# Designing a minibinder against ArsC1

A phenylalanine in a loop of the arsenate-mycothiol transferase ArsC1 marks the site addressed by this 64-residue helical minibinder. All structures and effects described here were computed, with each design judged at its predicted interface, and none was measured.

Target: MSEDTFARSHRAQPELLMPQAILSRTAARLAAQYEGIFSTQTVERYVFESYTALRRTSKIHTHLTTLAGKFAADRLTALAQSQGDAPKFVPEVLFICVHNAGRSQMAAALLEHHARGLVHVRSAGSTPTHEINPIVVQAMEELGIDLGSEFPKPLTDDVVAAADVVVSMGCGDACAVYPGKRYLDWQLTDPDDKTVDEVRLIRDDLDARVRQLLSELTTTTVPA

Starting binder: PSPSAALALAILRRPFEYVKKDPDKYPKDKFEKHYEIAKGFNEEEGNEEEIKEIDEMKREVEAM

Backbone model:
Amino acid sequence: MSEDTFARSHRAQPELLMPQAILSRTAARLAAQYEGIFSTQTVERYVFESYTALRRTSKIHTHLTTLAGKFAADRLTALAQSQGDAPKFVPEVLFICVHNAGRSQMAAALLEHHARGLVHVRSAGSTPTHEINPIVVQAMEELGIDLGSEFPKPLTDDVVAAADVVVSMGCGDACAVYPGKRYLDWQLTDPDDKTVDEVRLIRDDLDARVRQLLSELTTTTVPA
Amino acid sequence: PSPSAALALAILRRPFEYVKKDPDKYPKDKFEKHYEIAKGFNEEEGNEEEIKEIDEMKREVEAM
Repeated sequence: MSEDTFARSHRAQPELLMPQAILSRTAARLAAQYEGIFSTQTVERYVFESYTALRRTSKIHTHLTTLAGKFAADRLTALAQSQGDAPKFVPEVLFICVHNAGRSQMAAALLEHHARGLVHVRSAGSTPTHEINPIVVQAMEELGIDLGSEFPKPLTDDVVAAADVVVSMGCGDACAVYPGKRYLDWQLTDPDDKTVDEVRLIRDDLDARVRQLLSELTTTTVPA
Repeated sequence: PSPSAALALAILRRPFEYVKKDPDKYPKDKFEKHYEIAKGFNEEEGNEEEIKEIDEMKREVEAM
């Protein structure tokens, strides 16, 4: 069987064809937002790559194309910012942990909450899981912070390249070090398999740390 | 003004200049987001002079 015939046989699977059509339409809609910056082909590659990455760790696939579009859009914004094709009006902070299901999700949501638009925040995991830890969701809801639109996602070079500050929490040397960025390493307990009371302590420690970081960013970033 | 209120205004000046230089390329709605942030911080503190500047920028953008 020829290599072209073999390739066509693998592409003919009904489920793969259906996600491909949806992803192509998603890419077309997103490409309009980046006209003059990225080709339609580049946007499509980002959408399909983002889908593949999320599928690796997902247990439920019914919303996966929507999440892939959201993840791809965020990555393309980050790429445009790192290339100088989109302005960064506010500091960009990236939180990284192992699973992007606990520490980095709490840190990102807490900093975003306190910053009120003065800082832009992203999060990622070196080995993301399929869902945010339900106890973490509960602990954040107690503060009135909704994680319902958040999801675990892998760390990507485009997002790291766009960051001004990179905060690692228990993921070792998970990301490449870029010149001109501030790298922090926060030693916090992994909330996995912890009680809600233990997660509250981790949340409150993160809250204190992100408030201190915000104070530093607001003082350092103010123009003379 | 507090550091946050001063920063919010400093941030707003940047998209304001982008809209002024190239209103076809930089949409007014991007300015509007930063307007709301700067106005919120400065109104909470009663920074009357800063509020006047913020509102003047808004009026200029709307007149474009």

At the start, the binder's first helix lay against target P87, F89, V90, L118 and the C-terminal stretch, while its second helix reached target F89, R116, G117 and L118. Each round made substitutions in the parent, the best design up to that point, and was compared with it.

## Round 1: R14→D/H34→S/E44→G

Binder R14 hydrogen-bonded to the backbone of target K88 and F89. It and binder H34 lay against that phenylalanine, and binder E44 formed a salt bridge with target R116. The calculation strongly disfavored the variant. The pose changed, and of the new residues only S34 held a contact, with target F89. Losing polar anchors on both helices probably let the binder move.

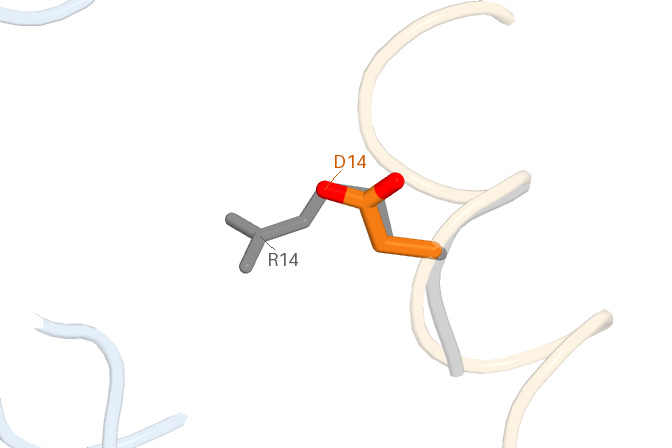
R14→D, with the old binder laid onto the new pose and no target residue near enough to draw; close-ups show old side chains gray, new ones orange and target residues blue. These views use one predicted model apiece and draw its polar contacts as dashes; the description keeps to bonds found in a majority of the models.

## Round 2: L7→E/I11→F/Y18→K

Binder L7 rested on target L118, T218 and T221, binder I11 on target V90 and L118, and binder Y18 on target P87 and F89. The modelled interface deteriorated severely, and no reliable pose emerged. Two charges and a bulkier ring may have been too much for this largely nonpolar face.

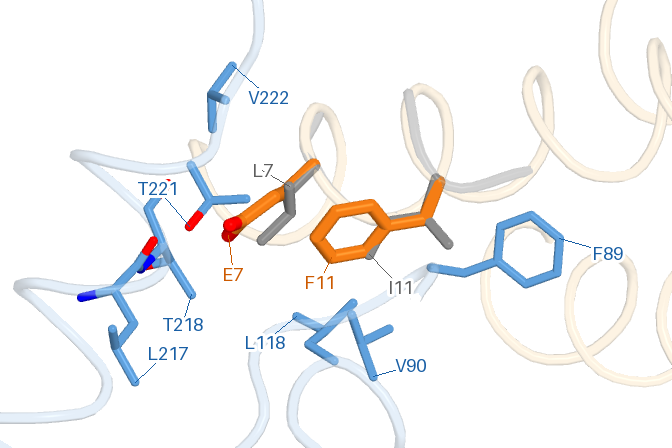
L7→E and I11→F laid onto the parent's pose, near target F89, V90, L118 and T218.

## Round 3: P15→I/D22→H/D24→N

Binder P15 touched target F89, whereas the loop aspartates had no lasting target contact. The calculation favored this variant, which became the parent. I15 still met target F89, binder H34 no longer did, and H22 and N24 made no steady contact. Removing a helical proline or two negative charges may have helped, but the contacts do not explain the gain.

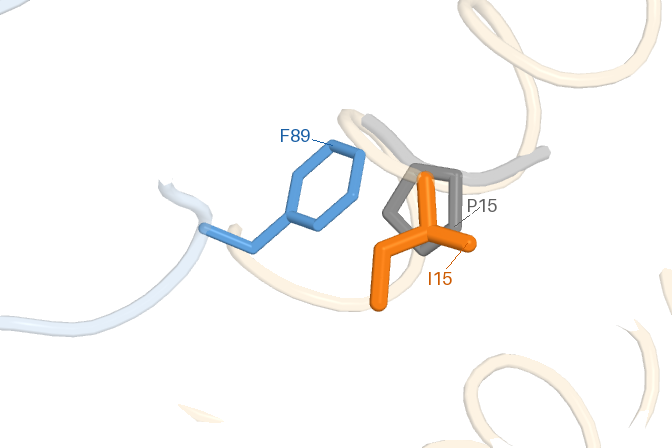
P15→I beside target F89.

## Round 4: P3→A/L7→P/F41→S

In the parent, binder P3 contacted target T218 and T219, binder L7 target L118 and T218, and binder F41 target R116 and L118. The interface was far poorer in the model. The pose shifted, A3 and S41 were out of contact, and P7 kept only target L118. New contacts, including a salt bridge from binder K33 to target E112, did not compensate. Thinner packing around target L118 and a proline within the helix are both plausible causes.

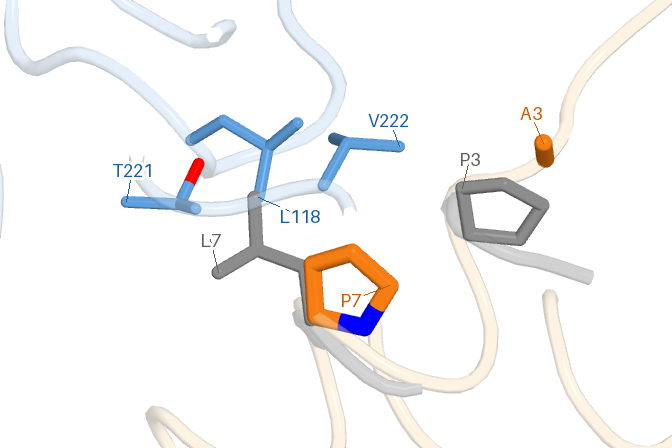
L7→P and P3→A near target L118, T221 and V222, with the old binder laid onto the new pose.

## Round 5: I11→L/R14→M/I37→H

Binder I11 sat on target V90 and L118, binder R14 engaged the backbone of target K88 and F89, and binder I37 lay against target G117. The combination was disfavored. L11 traded target L118 for F89, M14 kept only the packing on target F89, and H37 gained a hydrogen bond to the backbone of target R116. That bond apparently could not offset the other changes, whose separate effects are unknown.

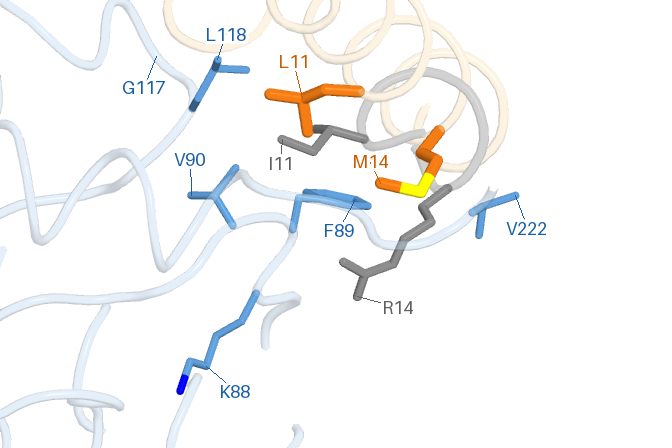
I11→L and R14→M among target K88, F89, V90 and L118.

## Round 6: R14→F

This single substitution replaced the arginine that bonded to the backbone of target K88 and F89 and leaned on the latter. The modelled interface improved, and the variant was carried forward. F14 lay against target P87 and F89. Elsewhere, binder K25 reached target Q33, and binder Y26 reached target Y34 and I37. The arginine's hydrogen bonds were therefore dispensable here, and the gain may have come from aromatic packing, the wider footprint or both.

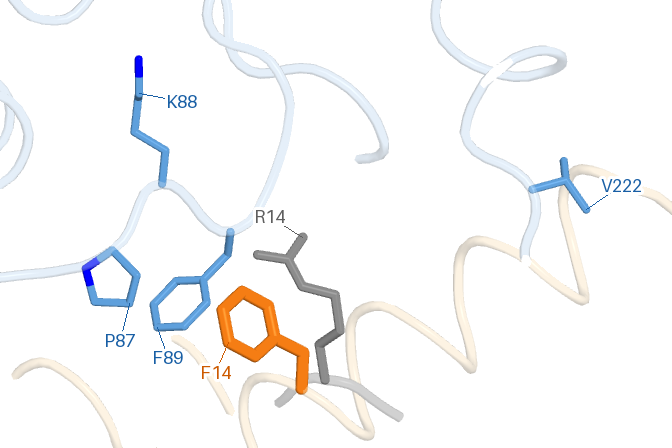
R14→F beside target P87, K88 and F89.

## Round 7: S4→D/F14→R/P27→F

Binder S4 only grazed target L118, binder F14 covered target P87 and F89, and binder P27 had no stable partner. The calculation favored the set, making it the new parent. D4 settled against target L118, R14 regained its bond to the backbone of target K88, and F27 spread over target A86, P87 and F89. The new ring may have taken over the packing that F14 had supplied, although its contribution was not isolated.

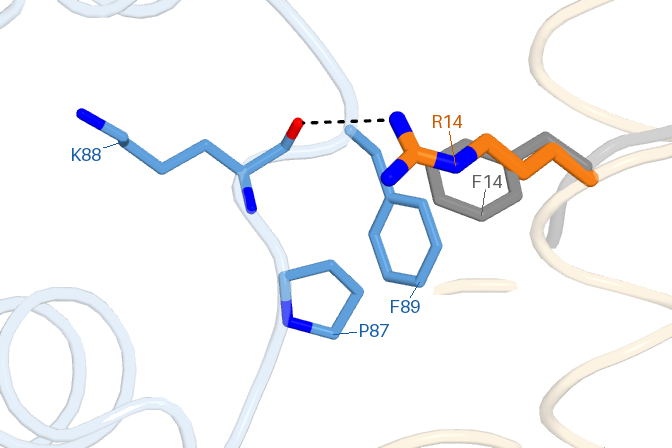
F14→R beside target P87, K88 and F89.

## Round 8: D4→N/A10→S/K33→A

Binder D4 contacted target L118, binder A10 had no steady partner, and binder K33 brushed target H120. The modelled interface was essentially unchanged, so the parent stayed. N4 kept the same contact, S10 grazed target V222, and A33 made none. The charge at position 4 seems unimportant.

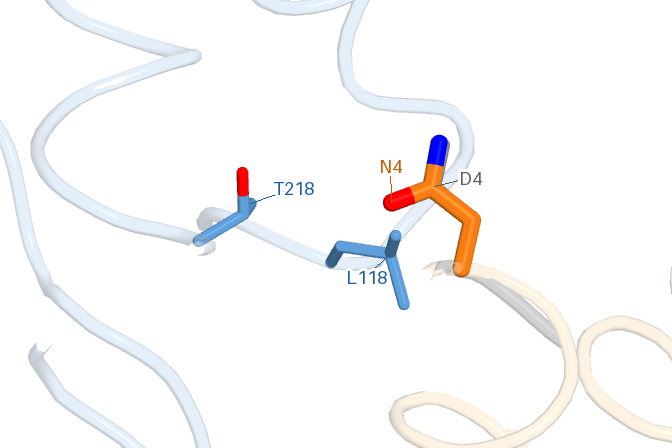
D4→N near target L118 and T218.

## Round 9: Y18→Q/K25→P/F27→L

Binder Y18 and F27 shared target P87 and F89, with F27 also reaching target A86, while binder K25 touched target Q33. The calculation had no clear preference, and the parent was retained. Q18 and P25 preserved their predecessors' contacts, and L27 kept only target F89. Neither aromatic ring appears essential while that loop remains covered.

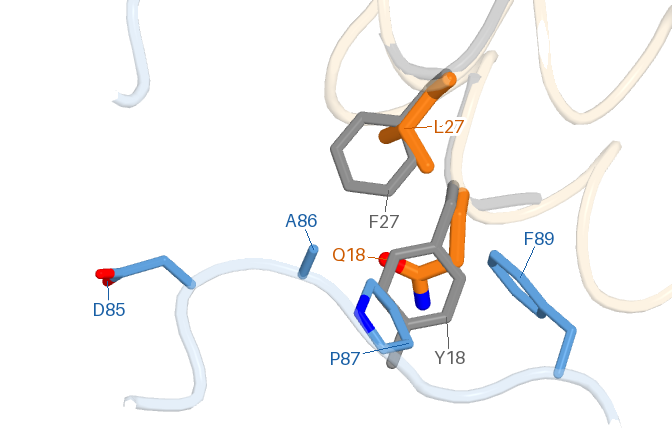
F27→L and Y18→Q beside target D85, A86, P87 and F89.

## Round 10: A8→W/Y18→M/Y26→H

Binder A8 skimmed target L118, and binder Y18 rested on target P87 and F89. Binder Y26 made a backbone-to-backbone hydrogen bond with target Q33 and nestled among target Y34, I37, T77 and A86. This variant was heavily disfavored, and its placement was too uncertain to assign contacts. Crowding by tryptophan or loss of the tyrosine at position 26 could be responsible.

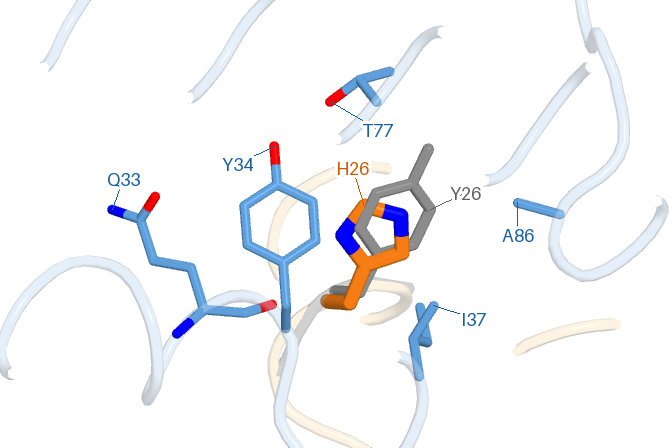
Y26→H laid onto the parent's pose, among target Q33, Y34, I37, T77 and A86.

## Round 11: N24→W/D29→S/K30→R

All three binder residues made only glancing contacts: N24 with target E35 and I37, D29 with target Q33, and K30 with target T77. The result was level with the parent, which was kept. W24 lay on target G36 and I37, S29 lost contact, and R30 still grazed target T77. Extra bulk at this rim seemed to add little.

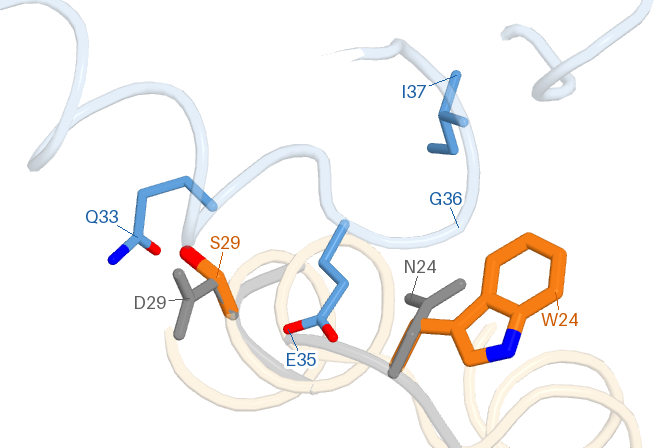
N24→W and D29→S near target Q33, E35, G36 and I37.

## Round 12: I15→G

Binder I15 lay against target F89. Removing its side chain left the modelled interface about the same, and the parent stood. G15 hardly reached the ring, but binder K30 and H34 now contacted it, perhaps compensating. This cautions against crediting isoleucine packing for the gain in round 3.

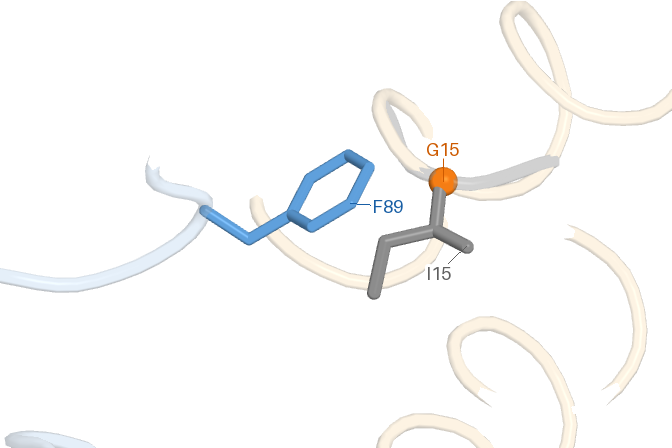
I15→G beside target F89.

## Round 13: R13→E/R14→K/H34→Y

Binder R13 had no steady contact, binder R14 engaged target K88 and F89, and binder H34 brushed target V90 and G117. The calculation neither favored nor disfavored the variant, and it was not adopted. E13 remained free, and K14 kept target F89 but lost the hydrogen bond. Y34 packed against target V90 and G117 and bonded to the glycine's backbone, while binder I37 lost that glycine. Gains and losses may have cancelled.

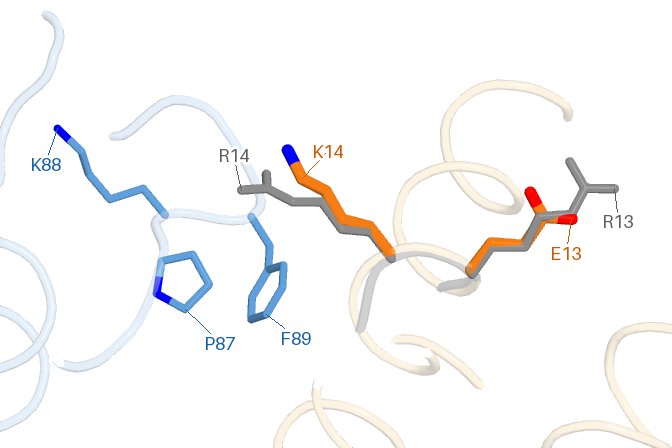
R14→K and R13→E near target P87, K88 and F89.

## Round 14: Y18→V/F27→R/D29→N

Binder Y18 and F27 together covered target A86, P87 and F89, and binder D29 just reached target Q33. Here the modelled interface deteriorated. V18 retained only target F89, R27 grazed target D85, and N29 had no partner. Unlike in round 9, neither position 18 nor 27 now covered target P87, a likely cost despite an added bond from binder R14 to the backbone of target F89.

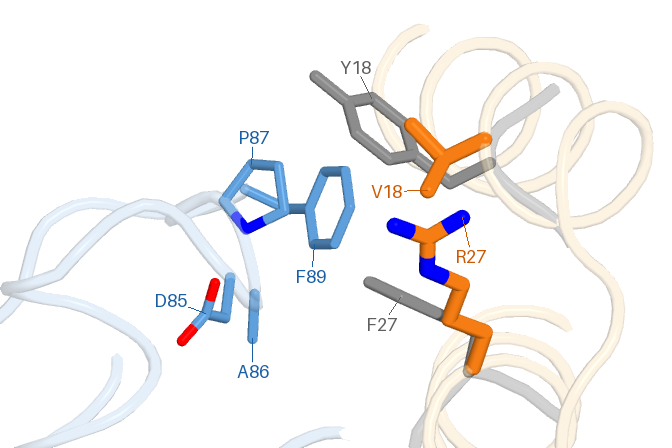
F27→R and Y18→V beside target D85, A86, P87 and F89.

## Round 15: Y26→H/F27→W/E44→K

Binder Y26 occupied the patch around target Y34, binder F27 covered target A86, P87 and F89, and binder E44 paired with target R116. The calculation came down strongly against the variant. H26 touched only target Q33, W27 kept target A86 and F89, and K44 put a positive charge near the target arginine. Lost tyrosine packing and charge repulsion probably both contributed.

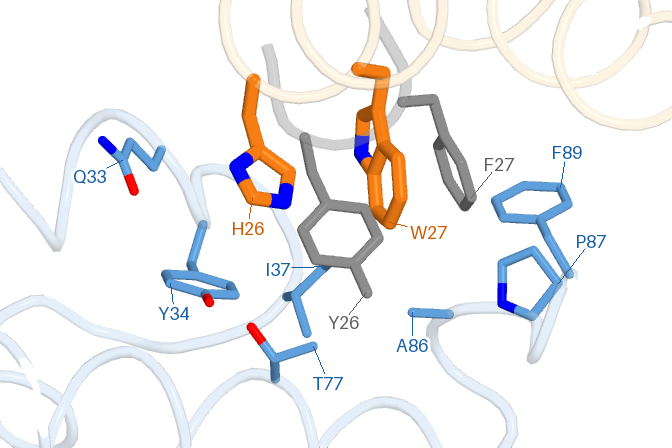
Y26→H and F27→W among target Q33, Y34, I37, T77, A86, P87 and F89.

## Round 16: Y18→F

Binder Y18 rested on target P87 and F89. Deleting its hydroxyl made no appreciable difference to the calculation, so the parent was kept. F18 held the same contacts, suggesting that the hydroxyl contributed little.

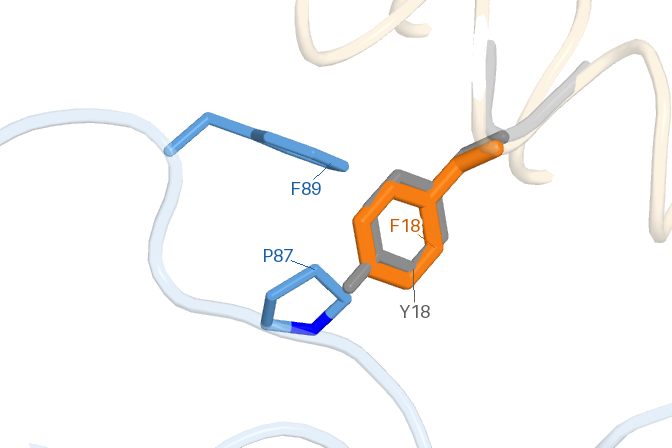
Y18→F beside target P87 and F89.

## The resulting design

The best design came from round 7 and differed from the start by S4→D/P15→I/D22→H/D24→N/P27→F. Its interface was confidently predicted and far better than the starting one in the calculation.

Final binder: PSPDAALALAILRRIFEYVKKHPNKYFKDKFEKHYEIAKGFNEEEGNEEEIKEIDEMKREVEAM

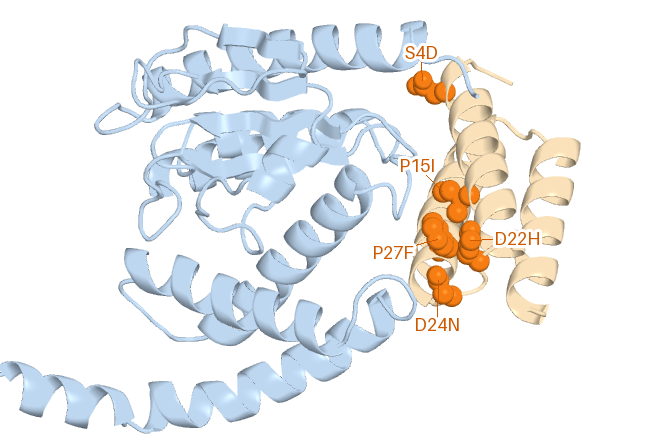
The final complex, with the target pale blue, the binder pale orange and side chains that differ from the start as orange spheres.

## What the predictions favor at this site

The predictions favor covering target P87 and F89 with side chains that offer packing surface, chiefly from binder positions 14, 18 and 27. Position 14 accepted arginine, phenylalanine or lysine, position 18 tyrosine, phenylalanine or glutamine, and position 27 phenylalanine or leucine. Position 15 tolerated even glycine.

On one flank, the models favor hydrophobic binder L7, I11 and F41 over target V90 and L118, with acidic binder E44 facing target R116. On the other, they favor binder Y26 among target Y34, I37, T77 and A86. Every variant that altered one of these binder residues was disfavored, though always alongside other substitutions, so their individual importance remains an inference.

On the same evidence, avoid charge or proline at binder position 7, a small polar residue at 41, histidine at 26, glycine or lysine at 44, and combinations that uncover target P87. Added bulk at the rim and an extra backbone hydrogen bond brought no predicted gain in the combinations tried.